# Nanobody mutations against a biotin carboxyl carrier protein

The target was the biotin carboxyl carrier protein subunit of acetyl-CoA carboxylase from Actinomycetes, or possibly one domain of it.

Target sequence: MNSHPTQIRAEMVANVLSISVSVGEVIANGDILLLLESMKMEIPVLSEISGTVVEIAVSPGDVIQEGDLLIRLEAKV

Starting nanobody, numbered sequentially along the chain: QVKLQESGGGLVQPGESLTLSCAVSVRISIFFALGWYRQAPGKQREMVASISTGGDTEYLDSVKGRFTVSRDNTKNTVKLQMNSLKPEDTAIYYCNARLDNPYVDYDYWGQGTQVTVSS

Predicted structure:
């Protein structure tokens, strides 16, 4: 169960490579929200829902840890 | 956002060749696997060819030796070379890209391109 589909959080230590979306952008299930780097791999992070980007809590170059908020979405009504 | 667009389908005679191409709107190096599936009328979709990030390939037994899958990371394309085509190869061919990493397991699909081999 994903108990927080509107709160996109880091699952492990990673670097933020790039942000693929902007606040206010409409997004769909499967859209890439940002790219992370961990263990020399590029890891795209996807939305699991359709909705709107409400908050981007990170910037390219940030080091993030498990549990850190990355992006907050608002679900489509 | 992620779009897969197939091209290269058409009508051919038995024994002829076709090259399918799939243009991907993002860098294909992020995918665990890329490949081609096909679906003939009245049949389930089946894997035809797959190529991993490391270049390892896998093929449906009935196409081994006739089809070759390849990828070009600089052009963000995946190709399927189809030689010695048979009427049994008639189907809609779909490009597929799979993410499989600790965060996500997800498949992207193209809309398909028709391949018809005359009988």
């Amino acid at each position: 169960m994903n108990s927080h589909p509107t709160q996109i959080r880091a699952e492990m230590v990673a670097n933020v490579l790039s942000i693929s979306v902007s606040v206010g952008e409409v997004i769909a299930n499967g859209d890439i929200l940002l790219l992370l780097e961990s263990m020399k791999m590029e890891i795209p992070v996807l939305s699991e829902i359709s909705g709107t980007v409400v908050e981007i809590a990170v910037s390219p170059g940030d080091v993030i840890q498990e549990g850190d908020l990355l992006i907050r979405l608002e679900a489509k009504v | 956002q992620v779009k897969l667009q197939e091209s290269g389908g058409g009508l051919v005679q038995p024994g002829e060749s076709l090259t399918l191409s799939c243009a991907v709107s993002v860098r294909i190096s992020i995918f665990f696997a890329l490949g081609w599936y096909r679906q003939a009328p009245g049949k389930q979709r089946e894997m035809v060819a797959s190529i991993s990030t490391g270049g390892d390939t896998e093929y449906l037994d009935s196409v081994k030796g006739r089809f070759t899958v390849s990828r070009d990371n600089t052009k963000n394309t995946v190709k399927l070379q189809m030689n010695s085509l048979k009427p049994e190869d008639t189907a809609i061919y779909y490009c597929n890209a799979r993410l499989d990493n600790p965060y996500v397991d997800y498949d992207y699909w193209g809309q398909g391109t028709q391949v018809t081999v005359s009988s």

All structures and effects on binding below came from a structure prediction model, so they are presumably sensible estimates, but none was measured.

## CDR3 and the target's nonpolar surface

Round 1 mutated Asp105 to Ser in the binder's CDR3, which was expected to enhance affinity. Neither side chain made steady contact with the target. Elsewhere, binder Tyr103 gained packing against target Met41, while binder Ile30 loosened from target Pro44. Removing a negative charge may have helped the loop settle, but the contacts offered no clear explanation. This variant became the current lead.

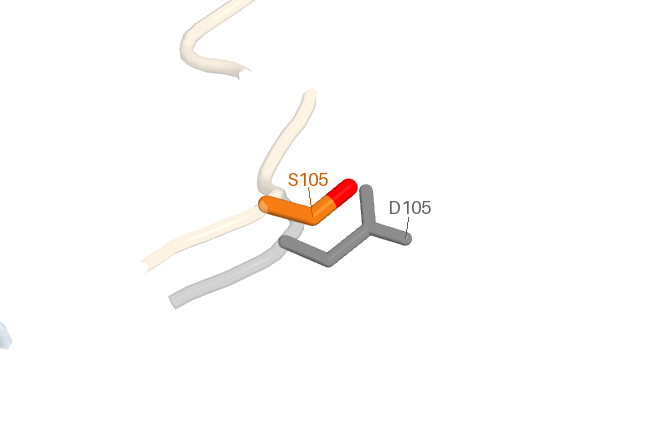
Asp105 to Ser, with the old side chain gray and the new one orange; target residues, blue in the close-ups, are too distant to be drawn here. Each close-up shows one of several predicted models, with close polar atoms joined by dashes; a bond that most other predictions lack is treated as absent in the text.

In round 2, changing Tyr103 to Phe left predicted affinity about the same. Both rings lay against target Met12, Met41 and Ile43, and binder Ile30 regained its contact with target Pro44. The hydroxyl seemed dispensable among these nonpolar side chains. The current lead kept Tyr103.

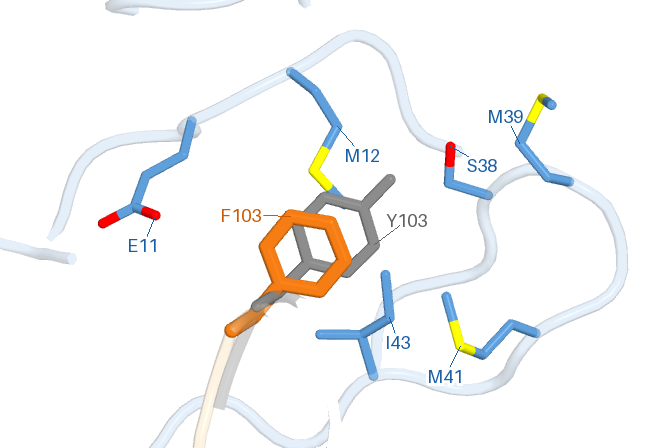
Tyr103 to Phe, with target residues including Met12, Met41 and Ile43.

Round 3 combined Ser105 to Asp with Tyr106 to Arg, and the pair was expected to reduce affinity sharply. Tyr106 had rested on target Gly30 and Leu46, but the variant could not be placed reliably. A flexible, charged arginine probably suited that surface poorly, although the return of Asp105 also undid the round 1 mutation.

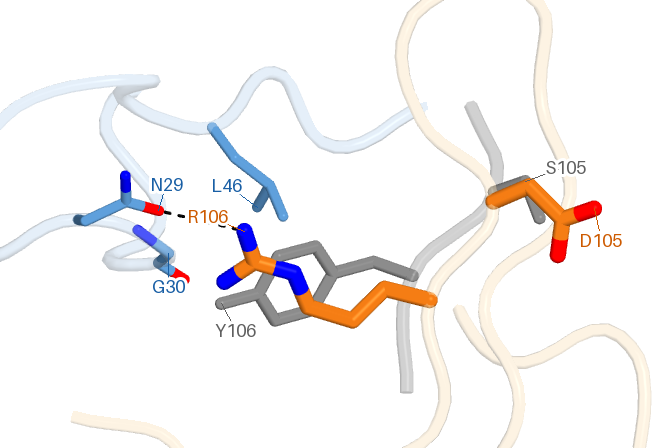
Tyr106 to Arg and Ser105 to Asp, with target Asn29, Gly30 and Leu46.

## CDR1 and the aromatic residues of CDR3

Round 4 paired Ile30 to Ser in CDR1 with Asp100 to Thr in CDR3, for a large expected reduction in affinity. Ile30 had only grazed target Ile32, Glu42 and Pro44, and Asp100 had no steady partner on the target. No dependable binding arrangement emerged for the variant. Such sparse contacts did not explain the loss or reveal which mutation caused it.

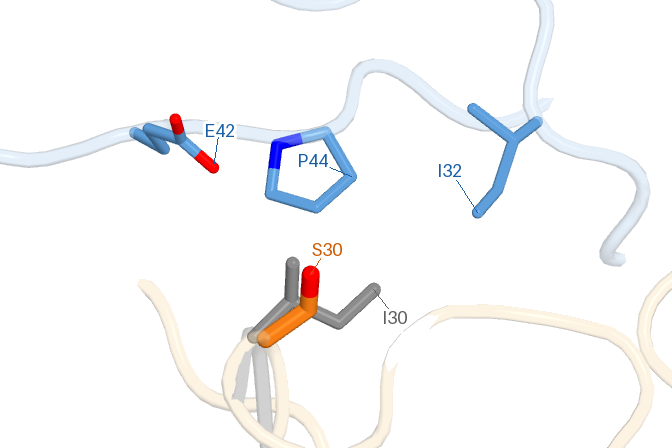
Ile30 to Ser near target Ile32, Glu42 and Pro44, with the variant laid onto the earlier design's pose.

Tyr103 to Phe and Tyr108 to Thr, made together in round 5, were expected to reduce affinity greatly. Tyr108 had formed a hydrogen bond to the backbone of target Gly30, and the variant's position on the target was uncertain. Because Phe103 alone had been neutral, suspicion fell on Thr108, which was probably too short to stand in for tyrosine.

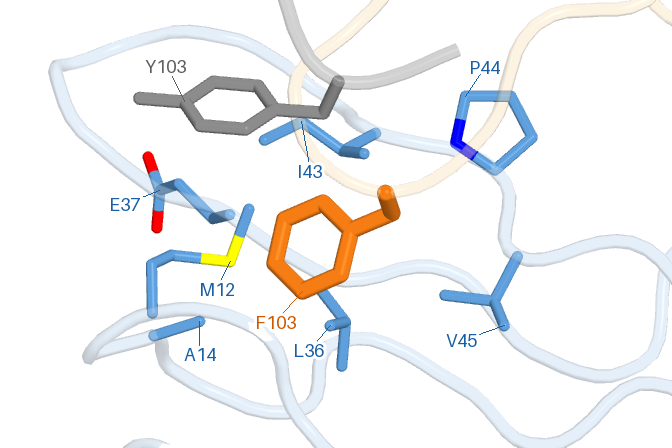
Tyr103 to Phe, overlaid on the earlier design's pose, with target residues including Met12, Leu36 and Ile43.

Round 6 changed Tyr103 to Gly, and predicted affinity fell steeply. The ring that had covered target Met12, Met41 and Ile43 was gone, and the model found no convincing complex. Set beside the tolerated phenylalanine, this suggested a need for side-chain bulk, though glycine may also have made the loop too flexible.

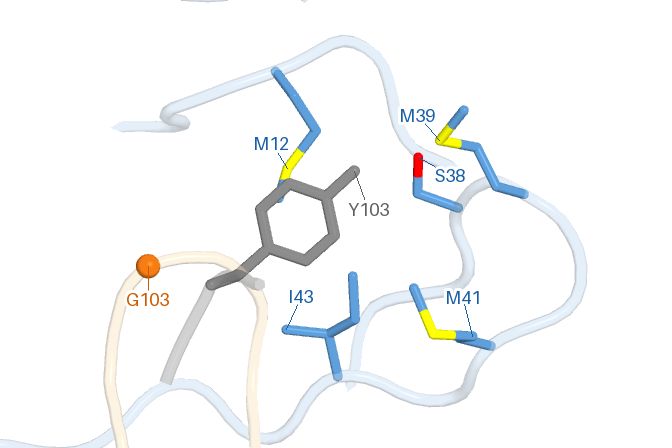
Tyr103 to Gly, overlaid on the earlier design's pose, with target residues including Met12, Met41 and Ile43.

Round 7 introduced Arg27 to Lys and Ile30 to Phe, both in CDR1, which together were expected to enhance affinity. Lys27 preserved the salt bridge to target Glu42. Phe30 packed against target Ile32, Leu35 and Pro44, plausibly filling a nonpolar patch that isoleucine had only skimmed.

The binder also shifted. Its Asn101 now met target Ile43 and hydrogen-bonded to the backbone of target Pro44, while its Pro102 settled against target Met12. Binder Tyr103 left target Met12 and Met41 for a neighboring site. Neither mutation was tested alone, so the credit belonged to the pair, and both joined Ser105 in the current lead.

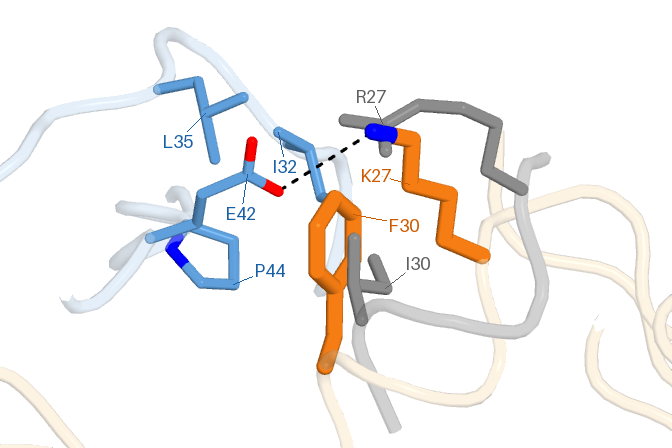
Ile30 to Phe and Arg27 to Lys, with target Ile32, Leu35, Glu42 and Pro44.

## Around target Gly30 and Ile32

In round 8, Tyr106 to Arg on its own was expected to reduce affinity severely. With the ring over target Gly30 and Leu46 replaced, the binder had no well-defined placement. Ser105 was retained this time, so arginine alone was enough to cause a predicted loss. Glycine leaves its backbone exposed, and a flat ring probably covered that surface better.

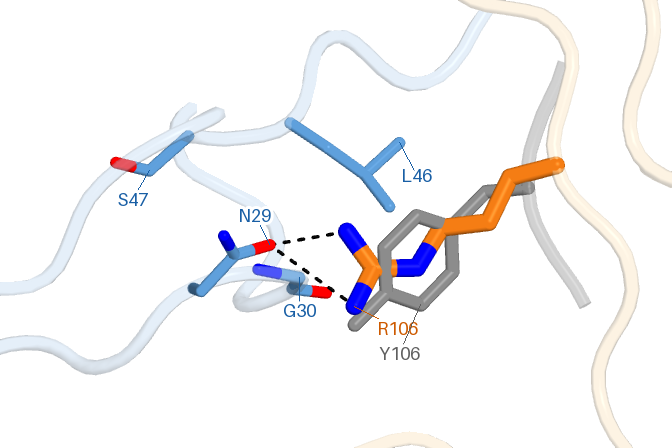
Tyr106 to Arg, with target Asn29, Gly30, Leu46 and Ser47.

Round 9 tried Tyr106 to Leu, and a large drop in affinity was again predicted. The modelled complex was too uncertain to show whether leucine reached target Gly30 or Leu46. Since an uncharged replacement also fared badly, the position seemed to need tyrosine's shape, reach or hydroxyl, beyond simple hydrophobicity.

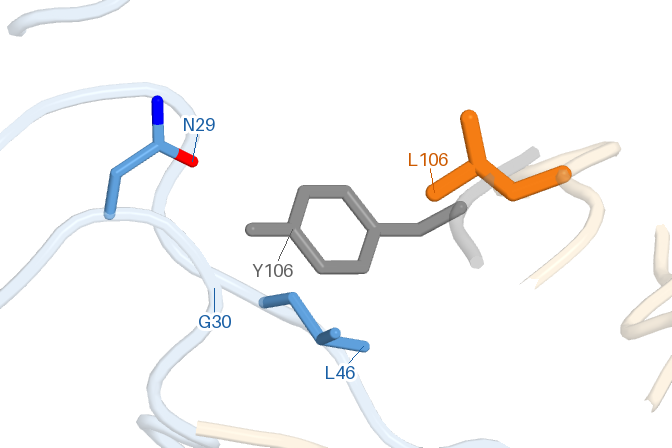
Tyr106 to Leu, with target Asn29, Gly30 and Leu46.

Mutating Val26 to Leu in CDR1, in round 10, was expected to reduce affinity substantially. Valine had only brushed target Ile32, whereas leucine packed against it, as did Gln1 of the binder's framework. These added contacts did not account for the result. The larger side chain may have strained CDR1.

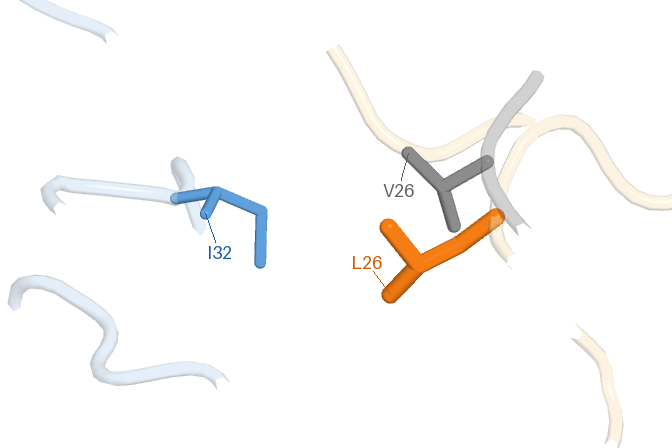
Val26 to Leu beside target Ile32.

## CDR3 along the target's strands and loops

Round 11 changed Tyr103 to Lys, with a steep expected reduction in affinity. In the current lead, Tyr103 nestled among target Ala10, Glu11, Leu36, Ile43 and Val45 and hydrogen-bonded to the Glu11 backbone. The lysine variant gave no trustworthy pose. A charged chain was probably a poor substitute for a ring in this largely nonpolar site.

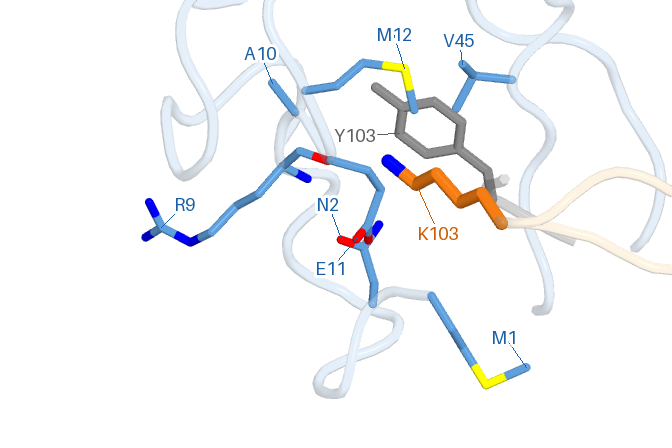
Tyr103 to Lys, overlaid on the earlier design's pose, with target residues including Ala10, Glu11 and Val45.

For round 12, Val104 to Pro was expected to reduce affinity greatly. Valine had leaned on target Leu46 and Glu48, and the model could not confidently seat the mutant. Proline is similar in size but restricts the backbone and lacks an amide hydrogen, so it may have distorted the loop next to binder Tyr103.

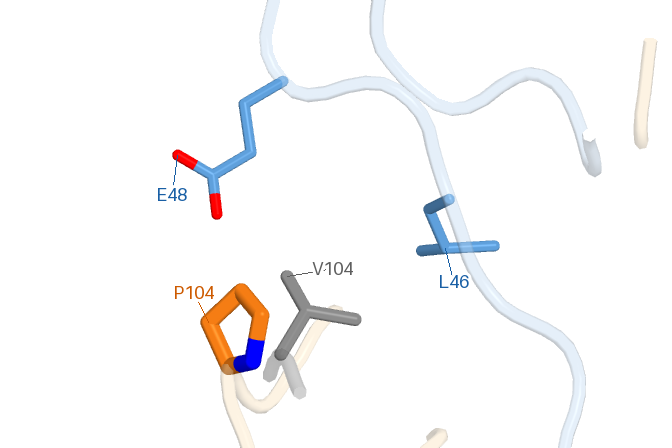
Val104 to Pro, with target Leu46 and Glu48.

With Tyr103 to Leu in round 13, predicted affinity was far lower. The variant's binding geometry was unresolved, leaving no new contacts to interpret. Leucine offered neither a flat ring for the site around target Leu36, Ile43 and Val45 nor a hydrogen-bonding side chain, which suggested that nonpolar character alone was insufficient.

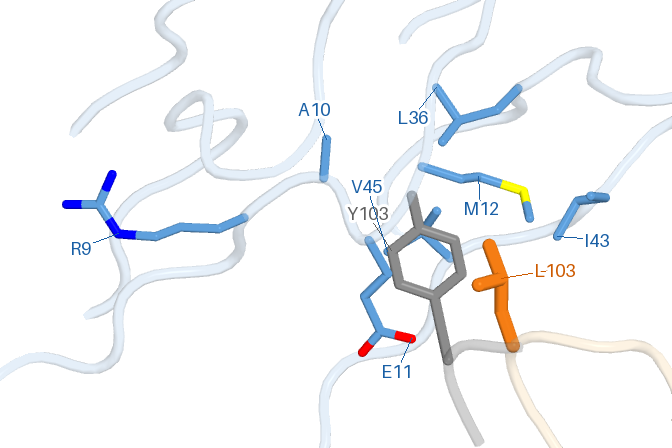
Tyr103 to Leu, with target residues including Glu11, Leu36, Ile43 and Val45.

Round 14 mutated Arg98 to His near the start of CDR3, a change expected to enhance affinity. Neither residue engaged the target steadily, but binder Tyr108 gained packing against target Leu46. The benefit was presumably indirect, with the smaller, mostly neutral histidine perhaps letting the loop's base sit more snugly. His98 was carried into the current lead.

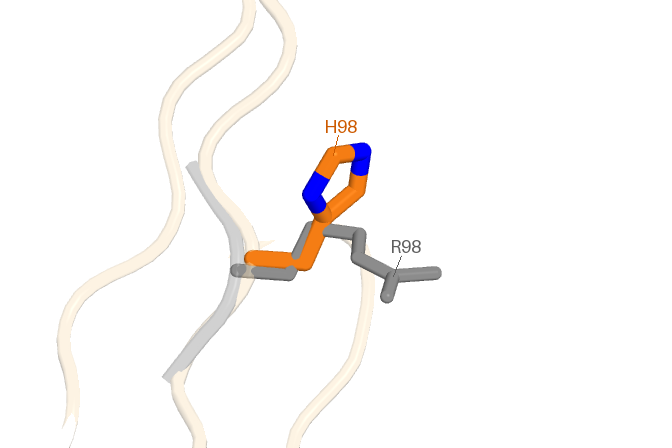
Arg98 to His, with no target residue close enough to be drawn.

In round 15, Pro102 to Leu was expected to reduce affinity sharply. Leucine still touched target Met12, as proline had. Farther along the binder, however, Tyr106 lost a hydrogen bond to target Asn29, and Tyr108 came away from target Leu46. Proline's rigidity may have been holding the rest of CDR3 in position.

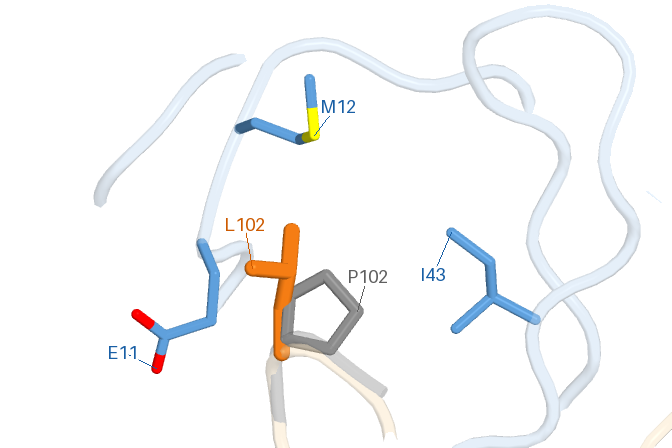
Pro102 to Leu, with target Glu11, Met12 and Ile43.

Asn101 to Ser followed in round 16 and brought a large predicted loss of affinity. Asparagine had packed against target Ile43 and hydrogen-bonded to the Pro44 backbone, whereas the shorter serine scarcely reached either. Binder Val104 also lost contact with target Glu48, Tyr106 its hydrogen bond to target Asn29, and Tyr108 its packing on target Leu46. Asn101 therefore appeared to anchor the wider loop.

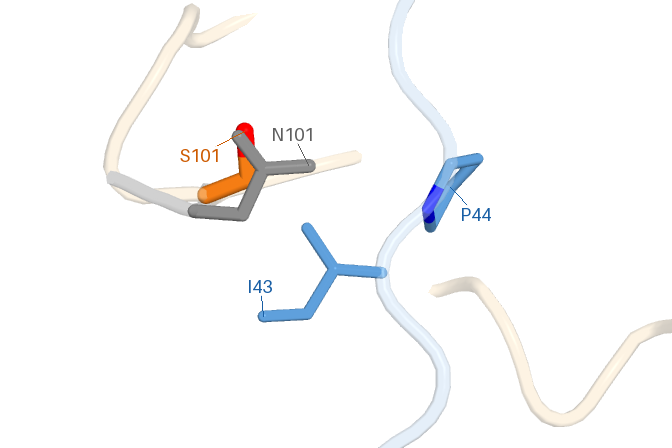
Asn101 to Ser, with target Ile43 and Pro44.

Round 17 repeated Tyr103 to Leu, now alongside His98, and it was again expected to reduce affinity greatly. This time leucine could be placed, against target Glu11, Met12 and Ile43. It lacked tyrosine's contacts with target Ala10, Leu36 and Val45 and the hydrogen bond to the Glu11 backbone.

Nearby, binder Pro102 moved from target Met12 to Met41, Asn101 lost its bond to target Pro44, and Val104 parted from target Glu48. Leaving the tyrosine site unfilled seemed to pull the loop out of register.

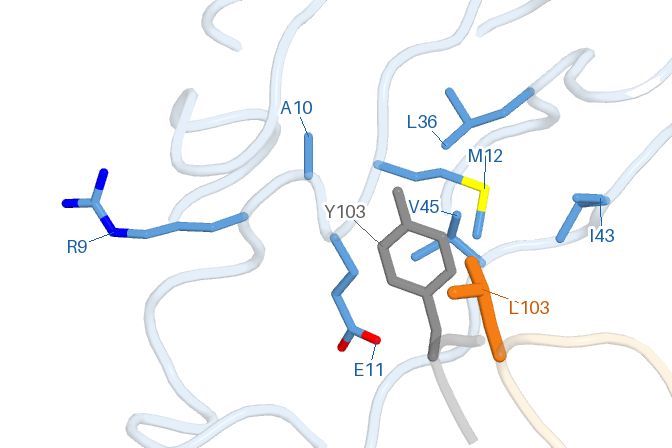
Tyr103 to Leu, with target residues including Ala10, Glu11, Met12 and Ile43.

## Around target Pro44

Round 18 combined Phe30 to Leu with Tyr103 to Phe, which was expected to reduce affinity. Leu30 kept contact with target Leu35 but not Pro44. Phe103 lay against target Met12, Met39 and Ile43, without a bond to the Glu11 backbone. Binder Asn101 lost its hold on target Ile43 and Pro44, and Pro102 exchanged target Met12 for Met41.

The hydroxyl that seemed dispensable in round 2 may have mattered in the shifted pose, but its effect could not be separated from that of Leu30.

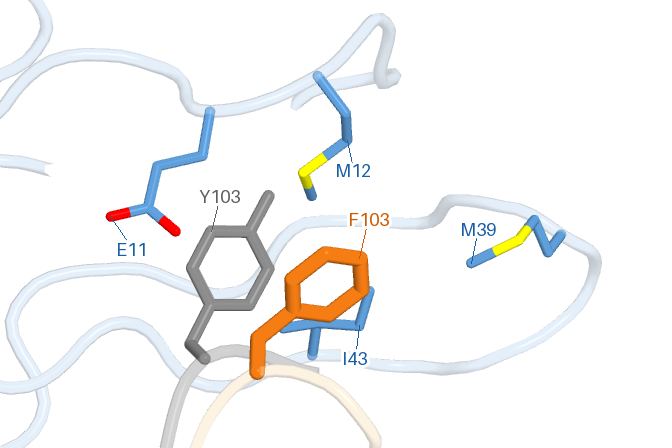
Tyr103 to Phe, with the old binder laid onto the new pose beside target Glu11, Met12, Met39 and Ile43.

Round 19 changed Leu99 to Ser in CDR3, and affinity was expected to fall steeply. Leucine had rested against target Pro44, and the mutant had no reliable orientation on the target. A small polar side chain probably could not cover the nonpolar proline ring.

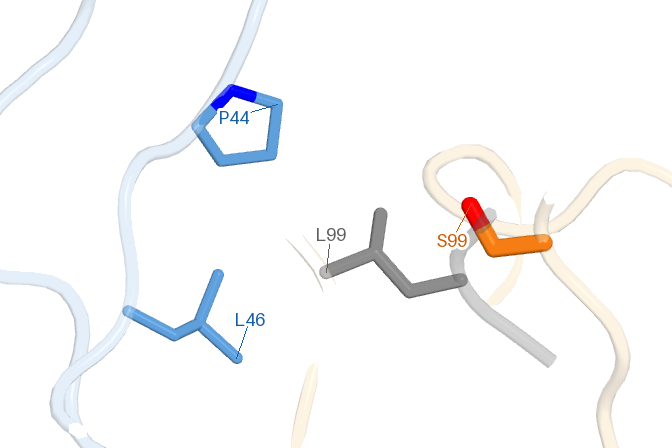
Leu99 to Ser, with target Pro44 and Leu46.

## The whole interface

The best design was the lead from round 14, carrying Arg27 to Lys, Ile30 to Phe, Arg98 to His and Asp105 to Ser. Together these were expected to enhance affinity greatly over the start, with moderate confidence in the predicted interface.

Final nanobody: QVKLQESGGGLVQPGESLTLSCAVSVKISFFFALGWYRQAPGKQREMVASISTGGDTEYLDSVKGRFTVSRDNTKNTVKLQMNSLKPEDTAIYYCNAHLDNPYVSYDYWGQGTQVTVSS

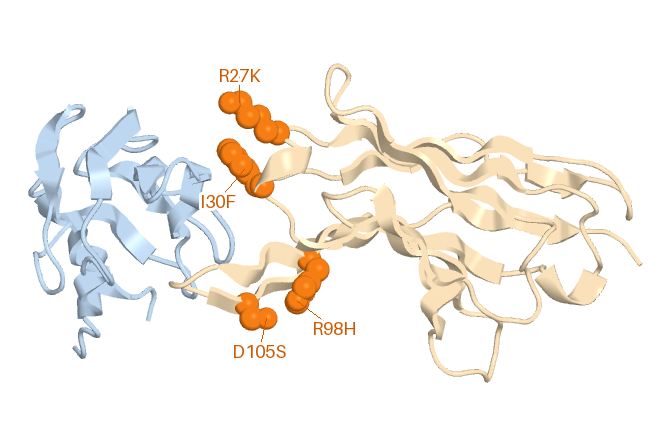
The whole final complex, with the target pale blue, the binder pale orange and the side chains that differ from the start as orange spheres.

The predictions favored a binder that covered the target's nonpolar strand from Ile43 to Leu46 and hydrogen-bonded to exposed backbone. CDR3 carried most of this interface. Tyrosine was preferred at binder position 103, where it reached the target Glu11 backbone, and at 106 and probably 108, over target Gly30 and Leu46. The loop also favored nonpolar Leu99 and Val104, the reach of the Asn101 amide, and rigid Pro102.

In CDR1, the favored combination was a positive Lys27 facing target Glu42 and an aromatic Phe30 over target Leu35 and Pro44. At binder positions 98 and 105, which made no steady target contact, histidine and serine were preferred to the original charged residues.

The predictions argued against charged or aliphatic replacements for Tyr103 and Tyr106, glycine at 103, serine at 99 or 101, leucine at 102 and proline at 104. They also disfavored leucine at binder position 26, even though it added contact with the target.